# Reshaping a minibinder's interface with a DUF6285 protein

The target, a DUF6285 domain-containing protein from Pseudomonadota: MLGEPTAKQLVEATAGFLEKVAIPQLEGHAAFHARVAANVLAIVARELELGPAAADAEAERLAQLLGGDGPLDAQRRDLCARLTKGEMTLETPGLADHLLATAIDRVRIEQPNYGSFKRL

The starting minibinder, 93 residues long: MKELVKELRELVNKNASKEEIKNKLDEIVEQYRKEHGLEGEKFVELSKKYAKDDVLANSFIRKAKENPDDFDLFVYLFINIVLSLASMVLSSQ

Co-folded model of the target and the binder:
């Protein structure tokens, strides 16, 4: 396939270099900024790995909640509109669960070590 | 933030009233807004409304009691849900 290595592979290789080679040889300000960079790359790698499935699951939940289908962005806008108009509230069955599932997926990508997330 | 979360944990552990727990949750969301520079009169108003919502509070209390080792995670998830709701309502006018 054209495009080898993949974007995920390139990001992981770069983060690995920072974590395993560069950071151990750095101190002070440079080590701090290199660690921030490695963390950012790890977030991007997890987005590339986990993001598509999270988006598909979000779209599936929204389709059931809103009674339709369509592109994820359109469904998100529909949800926002219904919330603003009062056509949906937190009393609506399934809305709070949907919001929780979406928040969990965000944490998995952005901060997977928060609490005991690895056990979920 | 750590002191507020510790206080919330104590309230949940001693089965404090839902109103006491909701008030502490509102304080935690407020502190998070301040620490992250999240401003705007309507955004603050909406996020305070959702921070005291009964459905979210009941869900939080249940999850926190069922998963005591994950308490901090559920506080973080609560904050994210509240702020996301405020953002969604505000963005749609």

The site is largely helical and hydrophobic. It runs from the target's Cys80 and Leu83, past the loop residue Leu90, along a helix bearing Leu99 to Val107, and out to Tyr114 and Leu120. The binder covers it mainly with helix 5, helped by helix 4 and nearby loops.

All structures and binding effects here are computed, not measured. Each mutant is built on, and compared with, the best design so far, called the baseline.

## The Leu90 loop and the ends of the site

The first mutant swaps the binder's Asp53 to Phe, and its predicted engagement with the target fades sharply. Asp53 sits in a loop against the target's Leu90. An aromatic ring might seem a natural partner for leucine, yet the complex can no longer be modelled reliably. The loop may depend on aspartate's small size or charge.

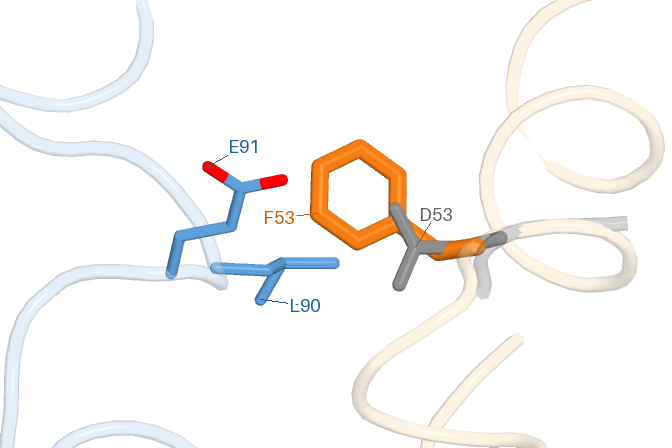
Asp53 to Phe near the target's Leu90 and Glu91, with the old side chain gray, the new one orange and target residues blue. Throughout, dashed lines are the polar contacts of just the one model drawn; the text goes by what most predictions agree on, which may be fewer bonds.

Under Asn67 to Phe, Tyr76 to His and Ser92 to Asn, the interface is expected to become stronger. On helix 5, His76 keeps tyrosine's contacts with the target's Val107 and Tyr114. Asn92 gives up serine's hydrogen bond to the backbone of target Cys80 but lies against Cys80, Ala81 and Thr84. Phe67, in a loop, finds no lasting partner, while the binder's Leu77 gains target Val107. No single swap can take the credit, and all three enter the baseline.

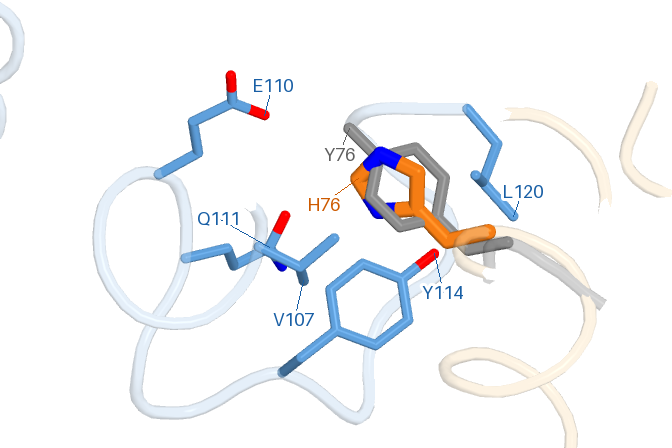
Tyr76 to His among the target's Val107, Glu110, Gln111, Tyr114 and Leu120.

According to the prediction, Val5 to Met with Leu73 to Phe makes the binder no better or worse at holding the target. Position 5, in helix 1, stays out of contact. On helix 5, Leu73 touches target Tyr114, whereas the larger Phe also reaches Val107, Ser116, Phe117 and Leu120. Wider contact brings no evident benefit, and the baseline stands.

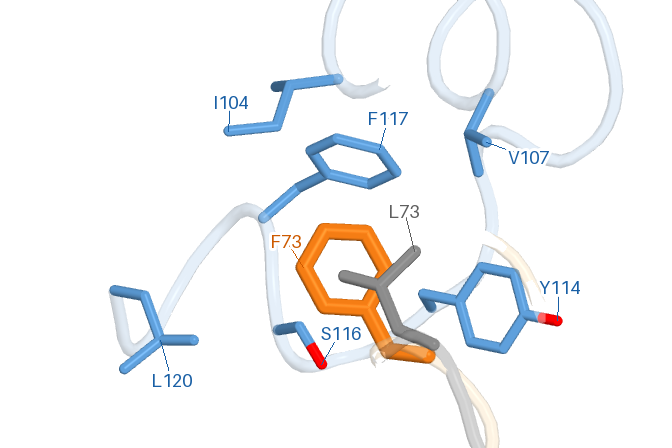
Leu73 to Phe beside the target's Val107, Tyr114, Phe117 and Leu120.

With Tyr32 to Arg, the modelled binder may well bind just as before. Neither side chain at this helix 2 position keeps hold of the target. Elsewhere, binder His76 gains a hydrogen bond to target Gln111 and binder Leu77 loses Val107. The swap is not kept.

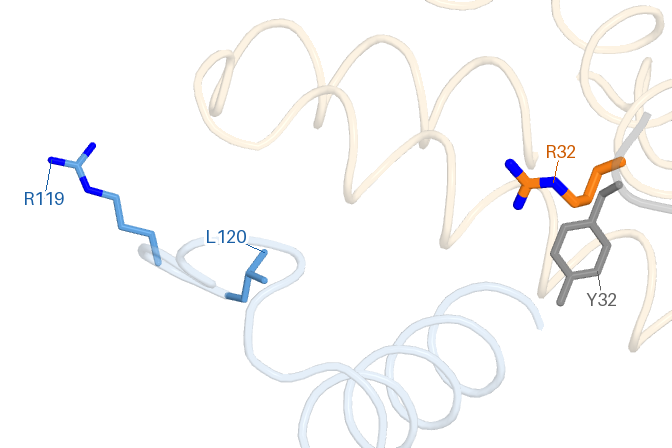
Tyr32 to Arg, shown with the target's Arg119 and Leu120.

## Helix 5 and the hydrophobic center

The Met88 to Ala variant's predicted engagement drops steeply. Methionine extends from helix 5 onto the target's Cys80 and Leu83, whereas alanine only grazes Cys80. The neighboring binder Leu85 also loses Leu83. Shortening the side chain probably leaves this nonpolar patch poorly filled, so Met88 stays.

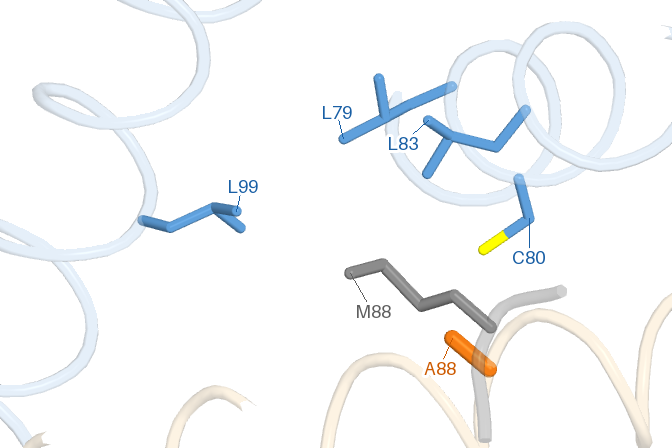
Met88 to Ala near the target's Leu79, Cys80, Leu83 and Leu99.

Under Ile81 to Leu, the computed interface becomes much weaker. Ile81 rests on the target's Leu99, Leu100 and Ala103, and the mutant yields no dependable docking arrangement. The two side chains have the same size but branch at different carbons, which suggests that shape matters here as well as hydrophobicity.

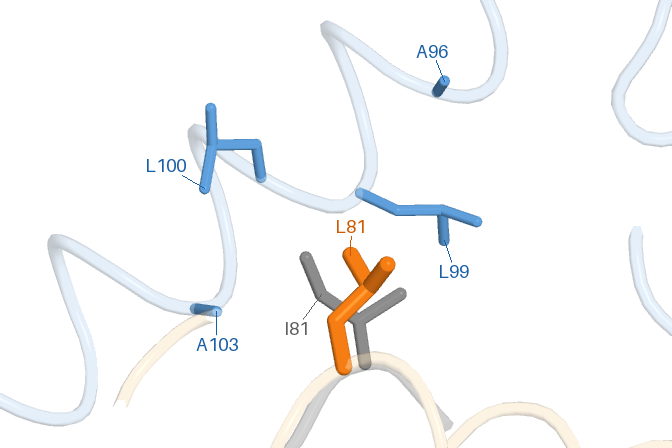
Ile81 to Leu facing the target's Ala96, Leu99, Leu100 and Ala103.

Together, Leu73 to Phe, Leu77 to Pro and Asn80 to Thr are predicted to make the binder far worse at holding the target. Phe73 again spreads beyond target Tyr114, and Thr80 adds Arg106 to asparagine's contact with Ala103. Pro77 retains leucine's contacts with target Ala103, Ile104 and Val107 but loses Leu100. Proline lacks the backbone NH that a helix needs, making it a plausible culprit, though it is not tested alone.

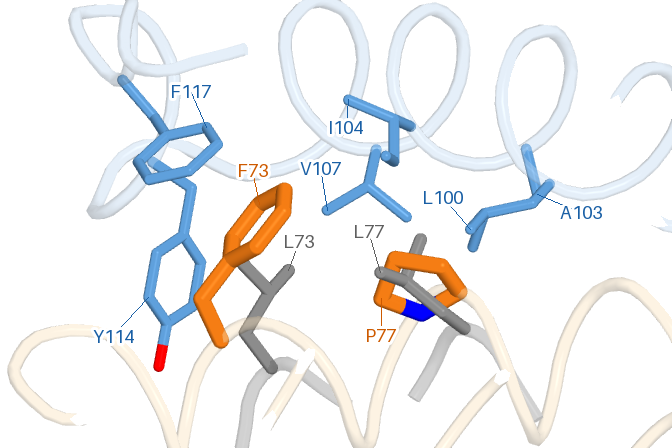
Leu73 to Phe and Leu77 to Pro along the target's Leu100, Ala103, Ile104, Val107, Tyr114 and Phe117.

With Leu56 to Ile and Leu77 to Phe, the binder is expected to bind far less avidly. In the baseline, helix 4's Leu56 touches target Leu90 and Leu77 lies across the central target helix. The mutant cannot be placed with confidence. Altered branching at 56 or extra bulk at 77 could be responsible.

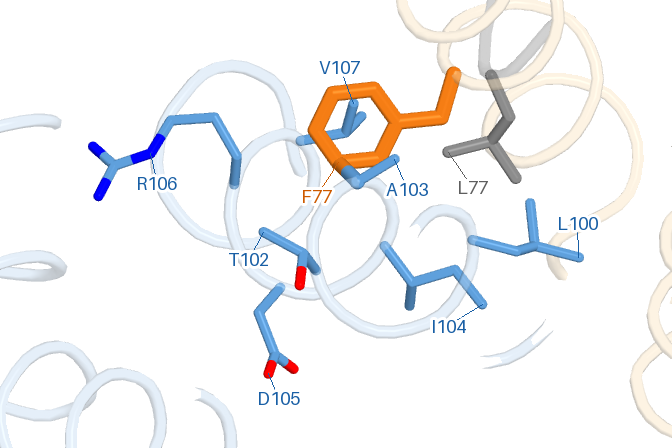
Leu77 to Phe against the target's Leu100, Ala103, Ile104 and Val107.

For the variant with Leu56 to Tyr, Asn80 to Pro and Leu85 to Ile, predicted engagement falls away dramatically. The original residues all meet the target: Leu56 at Leu90, Asn80 at Ala103, and Leu85 at Leu83, Leu90 and Leu99. No trustworthy complex emerges. A proline within helix 5 and reshaped packing around Leu90 are both suspects, and none of these swaps is kept.

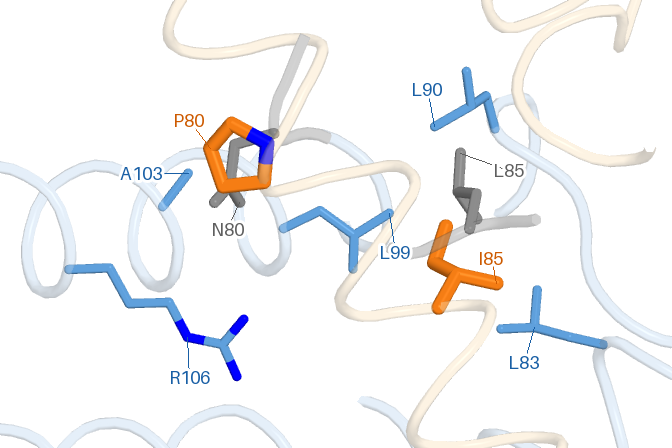
Leu85 to Ile and Asn80 to Pro near the target's Leu83, Leu90, Leu99, Ala103 and Arg106.

Under Val89 to Leu, the modelled interface is neither stronger nor weaker. Near the end of helix 5, valine touches target Leu83 and makes a backbone hydrogen bond to Thr84. Leucine loses that bond but adds Cys80, while the binder's Leu85 and Met88 lose Leu83. The packing seems merely redistributed, and Val89 remains.

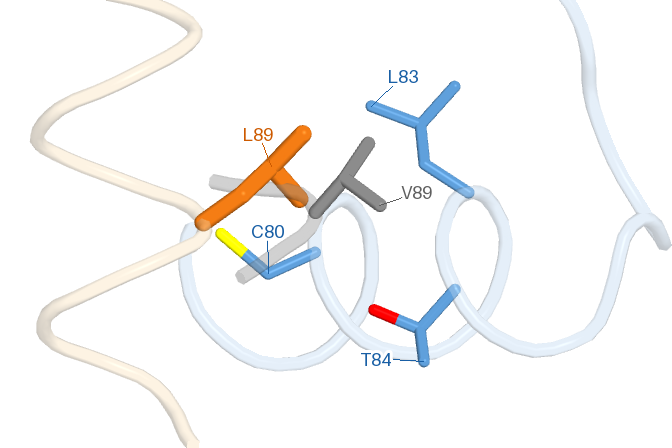
Val89 to Leu beside the target's Cys80, Leu83 and Thr84.

## The flanks of the central helix and the Leu90 loop

According to the prediction, Val5 to Ile, Asn80 to Lys and Ser84 to Glu leave the binder's hold essentially unchanged. Lys80 trades asparagine's contact with target Ala103 for Val107 and a salt bridge to Glu110. Binder positions 5 and 84 make no steady contact before or after. An exposed salt bridge may gain little over solvation by water, or the other swaps may offset it. The baseline is unchanged.

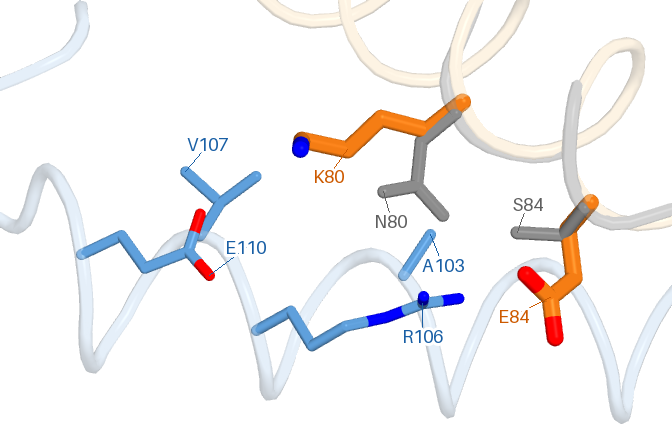
Asn80 to Lys and Ser84 to Glu near the target's Ala103, Arg106, Val107 and Glu110.

With Asp53 to Lys, Ser84 to Glu and Gln93 to Ile, the modelled binder may well bind much less avidly. Lys53 still touches target Leu90, but the binder's Val55 shifts from Leu90 to Glu91. Glu84 only brushes target Arg106, and the terminal residue 93 skims Thr84 either way. Given the earlier Phe result, losing Asp53 is a reasonable but unproven explanation.

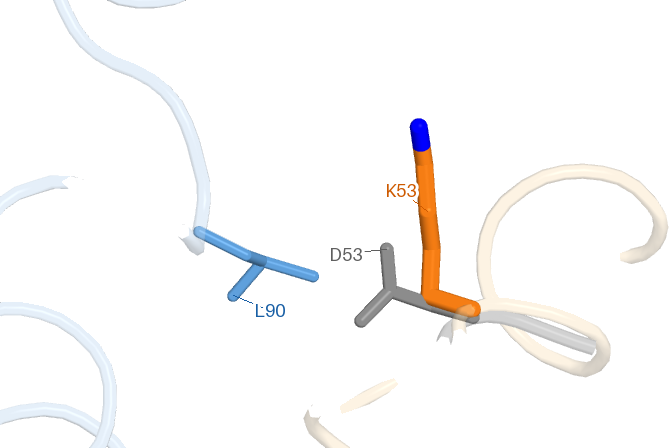
Asp53 to Lys next to the target's Leu90.

For the variant with Ser59 to Met and Gln93 to Ser, predicted engagement intensifies. Ser59, on helix 4, has no steady partner, but methionine reaches the target's Ala96 and Leu100. Ser93, like glutamine, hardly meets target Thr84, and binder Phe74 picks up Leu120. A flexible nonpolar chain covering more hydrophobic surface is the likelier explanation, although the swaps are not separated. Both join the baseline.

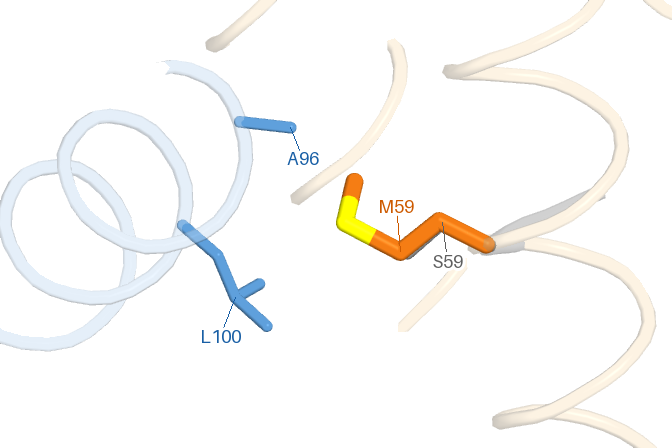
Ser59 to Met opposite the target's Ala96 and Leu100.

Under Asp53 to Tyr and Asn80 to Ala, the interface is expected to become far weaker. Tyr53 keeps contact with target Leu90, but binder Tyr50 loses it. At position 80, both side chains only graze target Ala103. Every mutant replacing Asp53 has fared badly, so aspartate may help organize this loop in a way its contacts do not reveal.

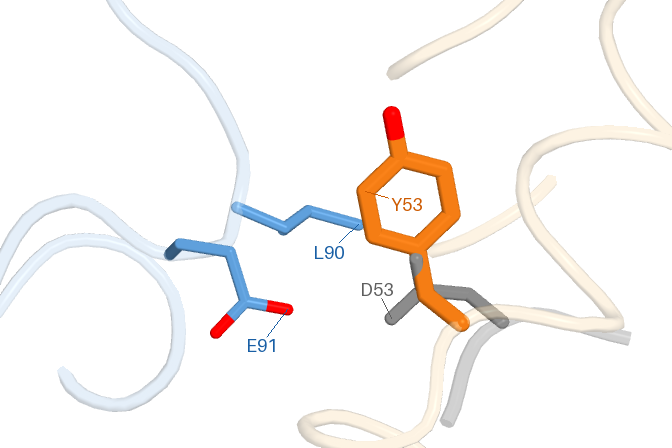
Asp53 to Tyr near the target's Leu90 and Glu91.

According to the prediction, Asn80 to Arg makes the binder better at holding the target. Where asparagine scarcely reaches target Ala103, arginine lies along Val107, forms a salt bridge with Glu110 and hydrogen-bonds to Gln111. Binder Phe67 also gains target Arg119. The earlier lysine reached Glu110 without the Gln111 bond, so arginine's branched, hydrogen-bonding tip may be the advantage, though the backgrounds differ. Arg80 enters the baseline.

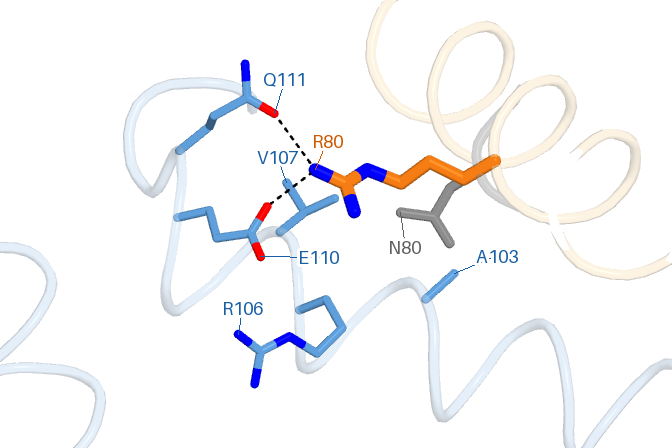
Asn80 to Arg among the target's Ala103, Arg106, Val107, Glu110 and Gln111.

With Val55 to Ile and Phe67 to Tyr, the binder is predicted to bind much as before. On helix 4, Ile55 adds target Glu91 to valine's contact with Leu90. Tyr67 keeps phenylalanine's contact with target Leu120 but loses Arg119. These small changes may cancel, and neither swap is kept.

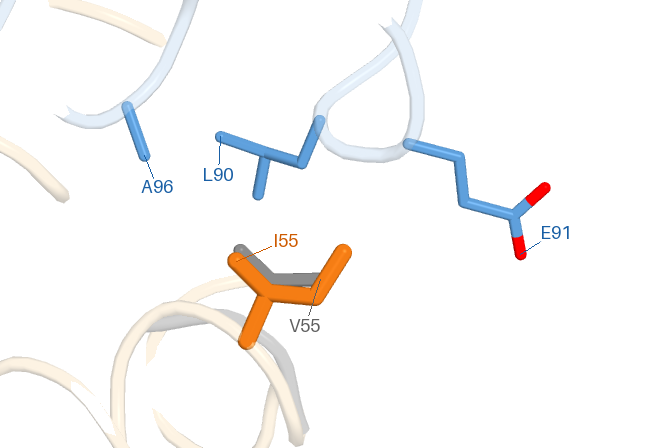
Val55 to Ile beside the target's Leu90, Glu91 and Ala96.

## The complete interface

The best design overall: MKELVKELRELVNKNASKEEIKNKLDEIVEQYRKEHGLEGEKFVELSKKYAKDDVLANMFIRKAKEFPDDFDLFVHLFIRIVLSLASMVLSNS

It carries Ser59 to Met, Asn67 to Phe, Tyr76 to His, Asn80 to Arg, Ser92 to Asn and Gln93 to Ser. Its interface is confidently modelled, and it is predicted to bind far better than the starting design.

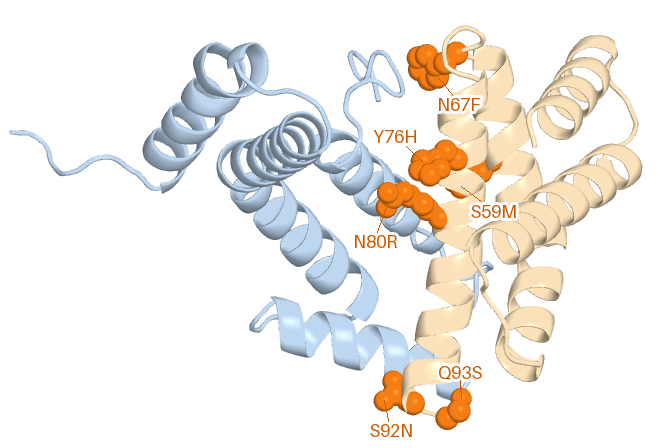
The final complex, with the target pale blue, the binder pale orange and side chains that differ from the start as orange spheres.

The predictions favor a closely fitted hydrophobic center, with binder Leu77, Ile81, Leu85 and Met88 covering the target from Val107 to Cys80. Around target Leu90, they favor keeping the binder's Asp53, alongside Tyr50, Val55 and Leu56.

At the flanks, they favor a long nonpolar side chain at binder position 59, facing target Ala96 and Leu100, and arginine at 80, facing Glu110 and Gln111. Binder Phe67, His76 and Asn92 are supported only as a group.

They disfavor replacing Asp53, shortening Met88 and changing Ile81's branching. With less certainty, since these swaps come in combinations, they also disfavor prolines in helix 5 and substitutions at Leu56, Leu77 or Leu85.